The target is the phage XkdN-like protein from Clostridium.

Target sequence: MGKRYNIVNKIMNAKERAEIEIDEDHVFKINDSFAAAMMIKATMEDKKLDEEKKIEKVLGVAFKPDDIKYIKSLDLKLPGYVAIVNAVMAAIADVDLDEIEKKQEDNSTPSK

Starting minibinder sequence: MTEEERRREERRRRLLRAALKASSVQFDYYLAIRLTGRPPANAEEMARRYEELIEEIRELEREA

Co-folded model of the target and the binder:
Amino acid sequence: MGKRYNIVNKIMNAKERAEIEIDEDHVFKINDSFAAAMMIKATMEDKKLDEEKKIEKVLGVAFKPDDIKYIKSLDLKLPGYVAIVNAVMAAIADVDLDEIEKKQEDNSTPSK
Amino acid sequence: MTEEERRREERRRRLLRAALKASSVQFDYYLAIRLTGRPPANAEEMARRYEELIEEIRELEREA
């Protein structure tokens, strides 16, 4: 009788999957796993990708295909896509999105 | 497309690039804190990089 190590619960107990509210009717769960974090980090560091490809890859890591179809149907301008990318990153880093966006607006250095 | 429209498109792309790079620097910083409990060893370099990106964004916005 072998001993079972419950590594799934350890991973899942860190937090529930984050949700991103696109609008009142569309709240999507995202892939906020460690693997997703590493893929997003690699995407943002990839100098061969232009900015639109980086956005596409980040969305593809975090959201299900049907959720991406909805987001694209909104025809968002650039600030909208950047806001979604920031929300994904904040959720994965376990940081309040308001604090991330405030720091960008206030033009302050990252806090300690 | 006019020359003015080309310059606006180029500025838009530069803004996107700078904004995404700034977001990436913030992501790396906070992800390191989440994973290790400490700021990354190069936190001061990252802060200088972030400030440079924010200043670039401000300059591009003033050129409008």

All structures and effects on binding described here are computed, not measured in an experiment.

## Design 1: E51R

The starting sequence is the first baseline. Its Glu51, on helix 2, rests against target Thr109 and is replaced by arginine. Predicted binding is essentially unchanged, so glutamate stays. The pose shifts and Arg51 finds no lasting partner, suggesting that the Thr109 contact matters little.

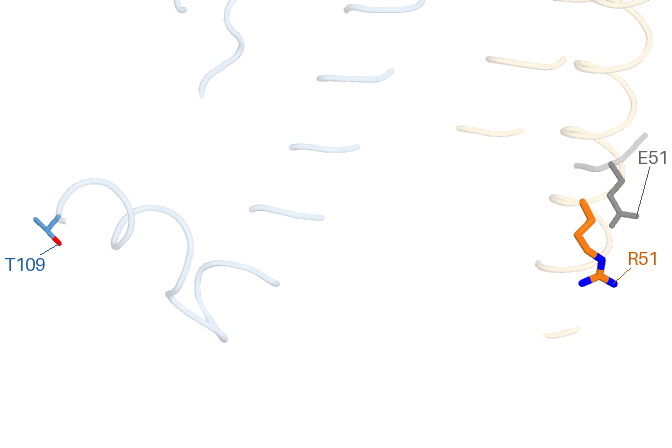
E51R near target Thr109, with the old side chain in gray, the new one in orange and the target in blue. In every panel, a dashed line is a polar contact in that particular model; the description keeps to bonds found in a majority of the models.

## Design 2: S23N

Binder Ser23, on helix 1, hydrogen-bonds to target Asn86. Asparagine here is predicted to diminish binding and is not kept. The complex cannot be modelled reliably, so the new contacts are unknown, but the site may lack room for a larger polar side chain.

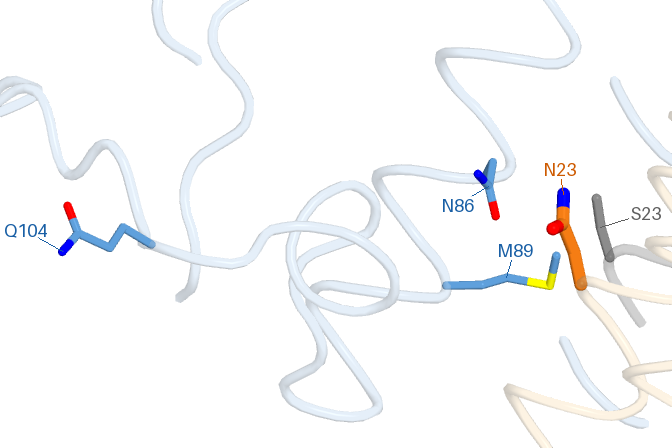
S23N with target Asn86, Met89 and Gln104.

## Design 3: A22V/F27Q

On helix 1, Ala22 has no stable target contact, while Phe27 nestles among target Ala37, Ile40, Lys41, Met89, Ile92 and Ala93. The pair ranks far lower and is dropped. No trustworthy pose emerges. Putting a polar amide in place of an aromatic ring in this largely hydrophobic pocket is the likelier cause, though neither replacement is tested alone.

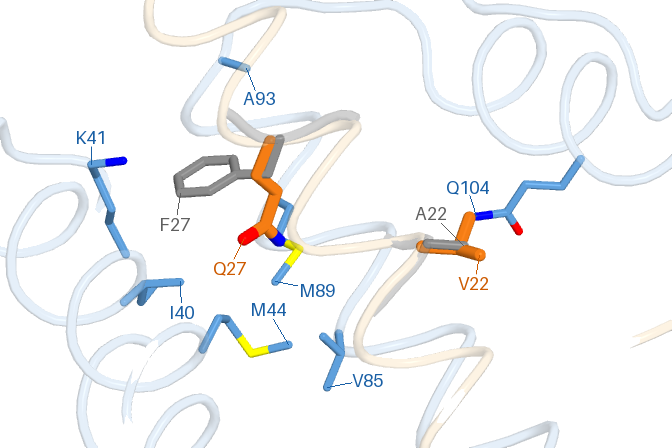
A22V/F27Q laid onto the baseline pose, with target residues including Ile40, Lys41, Met89 and Ala93.

## Design 4: R12V/R34Y

Arg12 of helix 1 only grazes target Glu52. Further along, binder Arg34 hydrogen-bonds to the backbone of target Ile92 and lies against Ala93 and Asp94. The predicted effect is negative, and both arginines stay. The new pose is uncertain. Tyrosine may be unable to reproduce the backbone bond, but R12V could also contribute.

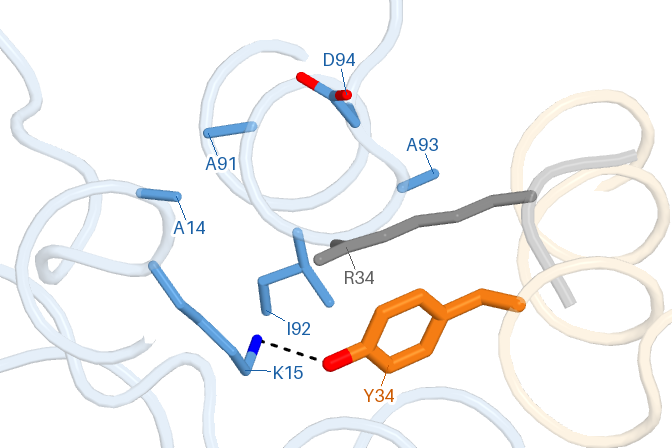
R34Y with target residues including Ile92, Ala93 and Asp94.

## Design 5: T36Q

Thr36, on binder helix 1, makes no persistent contact with the target. Glutamine ranks about level with it and is not adopted. The longer side chain also finds no partner, which probably explains the tie.

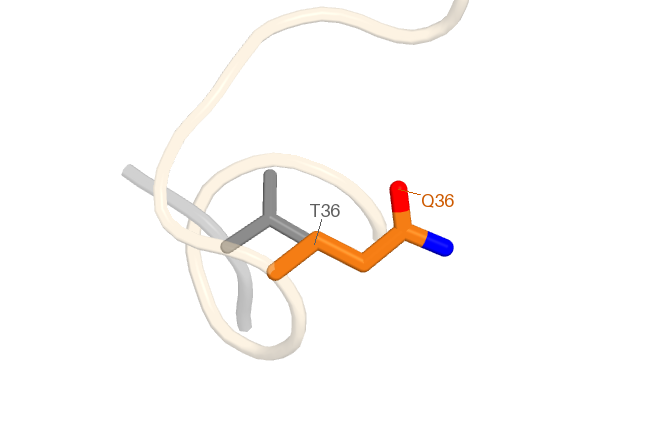
T36Q, with no target residue close enough to draw.

## Design 6: D28W

Asp28 of helix 1 forms a salt bridge with target Lys41, while sitting near the like charge of target Glu45. Tryptophan comes out behind in the prediction, so aspartate remains. With no dependable pose, the reason is tentative: losing the salt bridge and adding a bulky ring may outweigh any relief from repulsion.

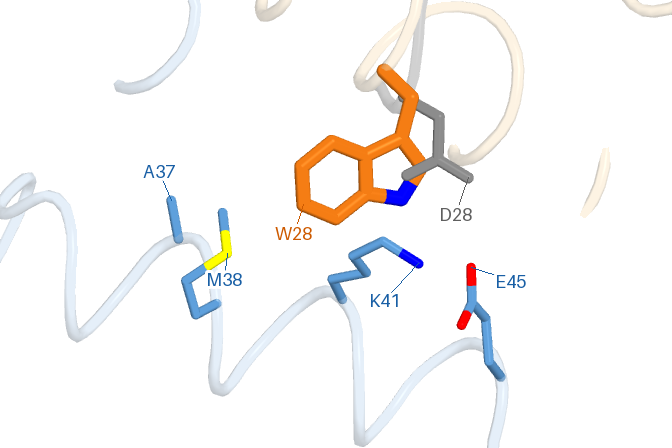
D28W with target Ala37, Met38, Lys41 and Glu45.

## Design 7: A19R/Y30H

On helix 1, Ala19 has no regular partner, and Tyr30 leans on target Val95, Ile100 and Lys103. Together the replacements are predicted to boost binding, and this design becomes the baseline.

Arg19 makes a backbone hydrogen bond with target Gln104, while the smaller His30 retains only Val95. Binder Ala22 and Ile54 now also touch Gln104, and binder Phe27 loses target Ala37. Closer engagement of the target loop around Gln104 may explain the gain, but the credit cannot be divided between the replacements.

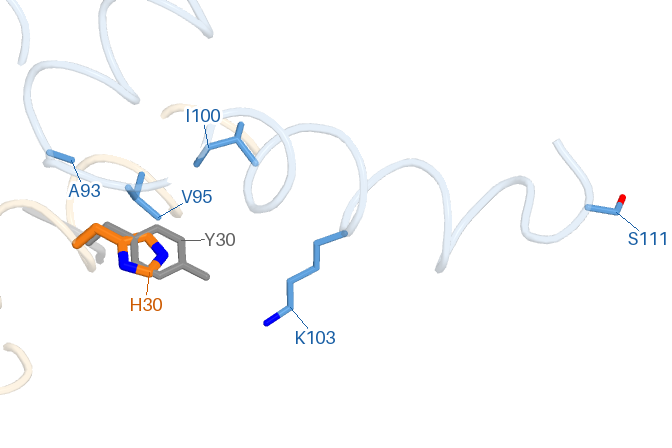
Y30H with target residues including Val95, Ile100 and Lys103.

## Design 8: R58K

Arg58, on helix 2, lies against target Asn107. With lysine the predicted effect is neutral, and the baseline stands. Lys58 keeps the same contact, so either long, positive side chain seems to serve.

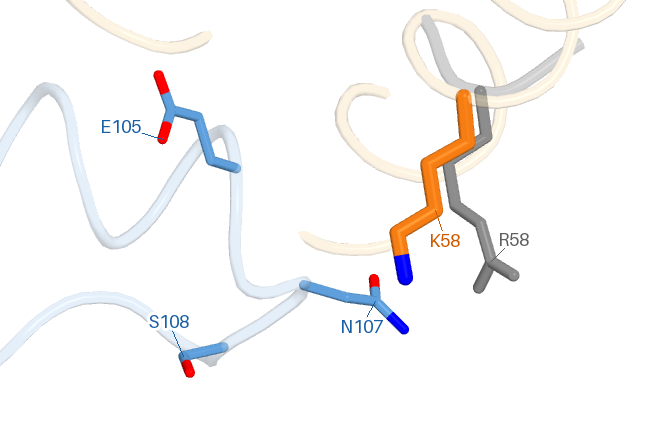
R58K with target Glu105, Asn107 and Ser108.

## Design 9: E61R

Glu61, late in helix 2, has no sustained contact with the target. Reversing its charge with arginine ranks higher, and the replacement joins the baseline.

Arg61 hydrogen-bonds to the backbone of target Gln104 and lies against Asp106, forming a salt bridge with it. Elsewhere, binder His30 reaches target Glu99, binder Tyr50 bonds to the backbone of target Lys102, and binder Ile54 meets target Lys103. Binder Gln26 gives up a hydrogen bond to Gln104. A long, positive hydrogen-bond donor plausibly suits the acidic stretch just beyond Gln104 better than glutamate does.

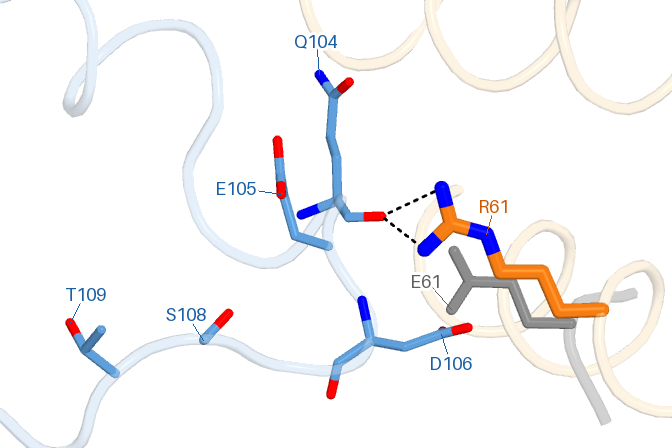
E61R with target residues including Gln104, Glu105 and Asp106.

## Design 10: L31M

Leu31 of helix 1 touches target Ala37. The more flexible methionine ranks worse, so leucine is retained.

Met31 reaches target Ile92 and Ala93 as well as Ala37, and binder Leu16, Phe27 and Ile57 pick up target Pro79, Ala37 and Gln104, respectively. However, binder His30 leaves target Glu99, and binder Tyr50 loses its bond to the target Lys102 backbone. The added packing may not repay these losses.

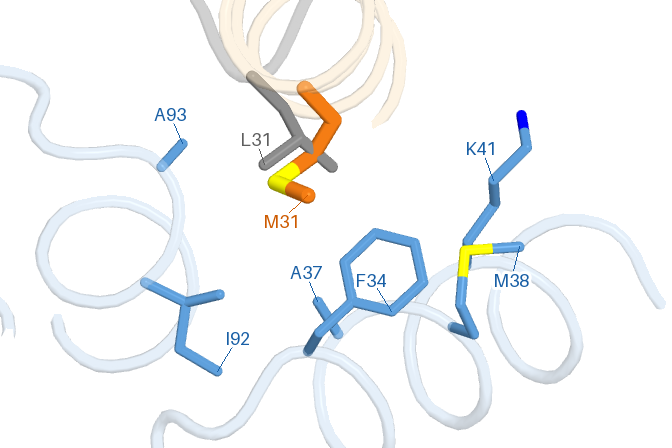
L31M with target residues including Ala37, Ile92 and Ala93.

## Design 11: Y50H

Tyr50, on helix 2, hydrogen-bonds to the backbone of target Lys102 and rests on Lys103. Histidine comes out ahead in the prediction and is carried forward.

His50 preserves the bond and now sits against Lys102 itself, while binder Gln26 gains a hydrogen bond to the backbone of target Glu99. The shorter ring may let this part of the target settle closer to both binder helices.

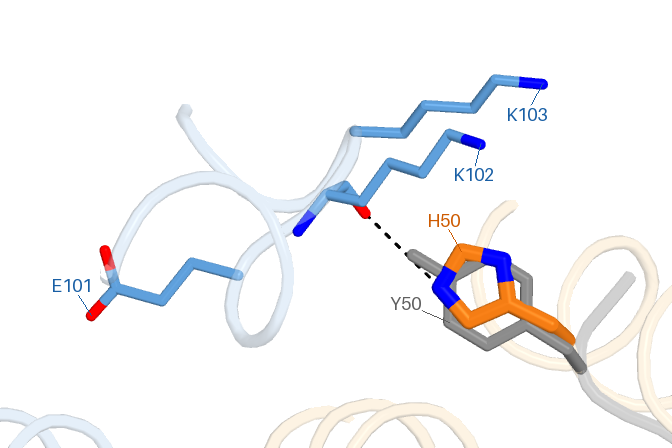
Y50H with target Glu101, Lys102 and Lys103.

## Design 12: R13Q/R34K

On helix 1, Arg13 forms a salt bridge with target Glu52, and Arg34 bonds to the target Ile92 backbone while touching Ala93 and Asp94. The ranking hardly moves, and neither replacement is kept.

Gln13 only brushes target Leu78, whereas Lys34 reproduces the contacts of Arg34. The salt bridge therefore looks dispensable. Position 34 seems to accept a long, flexible donor, which also fits the poorer result of the design containing tyrosine there.

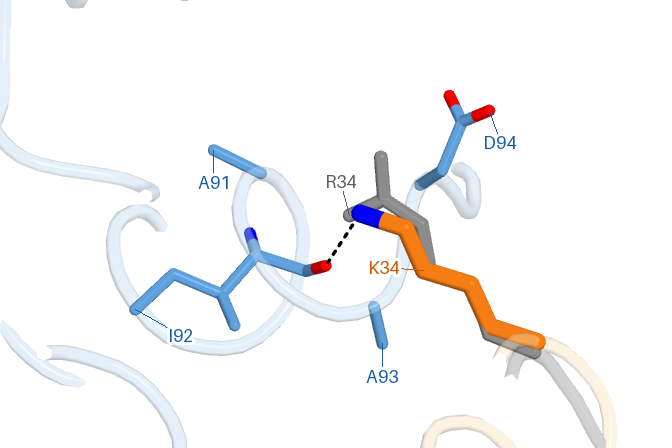
R34K with target Ala91, Ile92, Ala93 and Asp94.

## Design 13: I54K/R58N

Ile54 of helix 2 presses against target Lys103 and Gln104, while binder Arg58 now just skims Lys103. The pair is predicted to diminish binding and is set aside.

Lys54 makes only glancing contact with target Lys102 and Lys103, and Asn58 has no steady partner. Binder His50 and Arg61 lose their bonds to the target backbone, and binder Glu51 loses a salt bridge it has acquired with Lys103. A positive charge beside these lysines may displace the loop, although R58N could share responsibility.

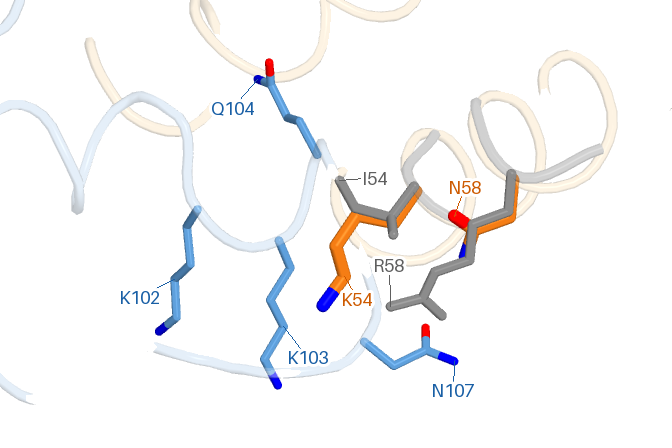
I54K/R58N with target Lys102, Lys103, Gln104 and Asn107.

## Design 14: S23A/R61E

Binder Ser23 now hydrogen-bonds to target Asn86 and Gln104, and binder Arg61 to the Gln104 backbone. The predicted effect of replacing both is strongly negative, so the baseline holds.

Ala23 touches target Ile100 but has no hydroxyl for hydrogen bonding, Glu61 has no lasting contact, and binder Glu51 loses its salt bridge with target Lys103. Reversing the favorable replacement of design 9 probably accounts for some of the drop; the share due to S23A is unresolved.

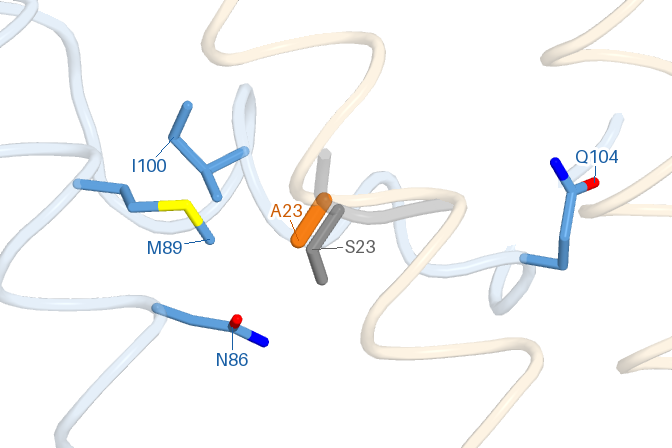
S23A with target Asn86, Met89, Ile100 and Gln104.

## Design 15: A32S

Ala32, on helix 1, has no consistent target contact. Serine leaves predicted binding about the same and is not adopted. Ser32 is likewise unpartnered. Binder Gln26 and Arg34 gain packing against target Lys102 and Ile92, respectively, while the salt bridge from binder Glu51 to target Lys103 disappears. These shifts may be minor or may cancel.

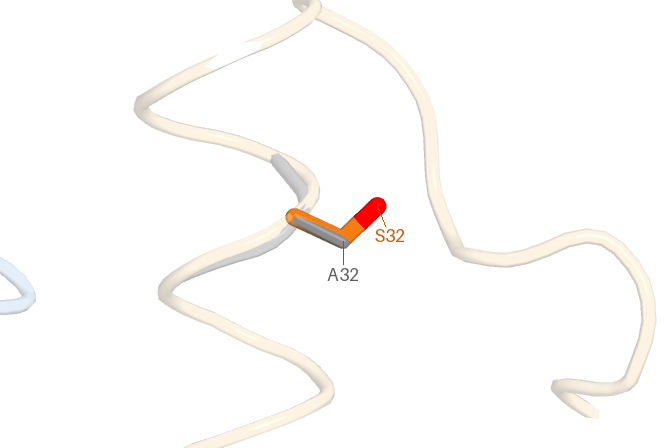
A32S, with no target residue near enough to show.

## Design 16: E59R

Glu59 of helix 2 does not steadily engage the target. Arginine comes out even in the prediction, so glutamate stays. Arg59 finds no partner either, suggesting that the gain at position 61 reflects placement more than overall charge.

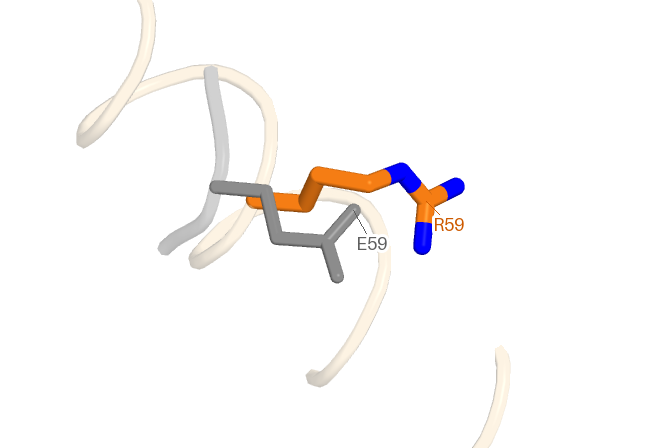
E59R, with no target residue within drawing range.

## Design 17: E63Q

Glu63, in the binder's terminal loop, lacks a stable target contact. Neutralizing it has no appreciable predicted effect, and the baseline is unchanged. Gln63 also stays free of the target, so this charge appears unimportant to the interface.

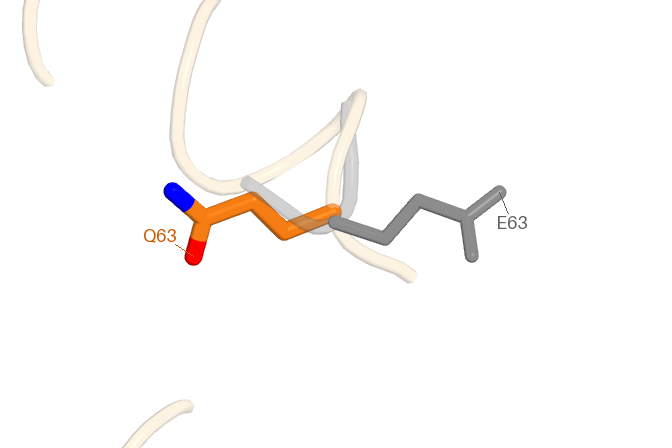
E63Q, with no target residue close enough to appear.

## Design 18: A64G

Ala64, the binder's C-terminal residue, has no regular contact with the target. Glycine ranks about the same and is not retained. It too has no partner, so the methyl group probably contributes little.

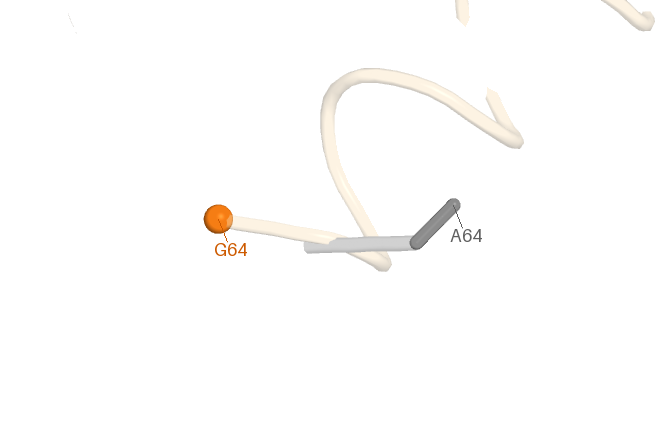
A64G, with the old binder laid onto the new pose and no target residue near enough to draw.

## What the predictions favor

The best overall is design 11, which carries A19R/Y30H/Y50H/E61R. It ranks far higher than the start, and its interface is predicted with confidence.

Final sequence: MTEEERRREERRRRLLRARLKASSVQFDYHLAIRLTGRPPANAEEMARRHEELIEEIRELRREA

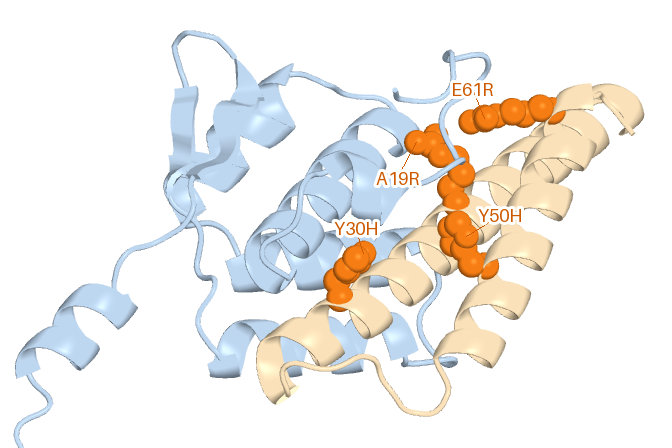
The final complex, with the target in pale blue, the binder in pale orange and side chains that differ from the start as orange spheres.

Against the target's helices, the predictions favor a hydrophobic face on helix 1. Binder Phe27 fills the pocket around target Ile40, Met89 and Ile92, flanked by binder Leu16, Leu20 and Leu35. The accompanying polar positions appear to want a small hydroxyl at 23 for target Asn86 and Gln104, an acid at 28 for target Lys41, and arginine or lysine at 34 for the target Ile92 backbone.

The predicted gains gather around target Glu99 to Gln104, often through backbone hydrogen bonds. Here the favored binder residues are Arg19 and His30, tested only together, a compact histidine at 50, a nonpolar isoleucine at 54 and a long donor, arginine, at 61. Arg61 keeps its backbone bond in the final model, though not its salt bridge.

The predictions argue against asparagine at binder position 23, tryptophan at 28 and methionine at 31. Paired replacements also cast doubt on alanine at 23, glutamine at 27, tyrosine at 34 and lysine at 54. Positions 32, 36, 59, 63 and 64 tolerate the replacements tried without gain, whereas position 61, beside the target's acidic stretch, is best kept free of glutamate.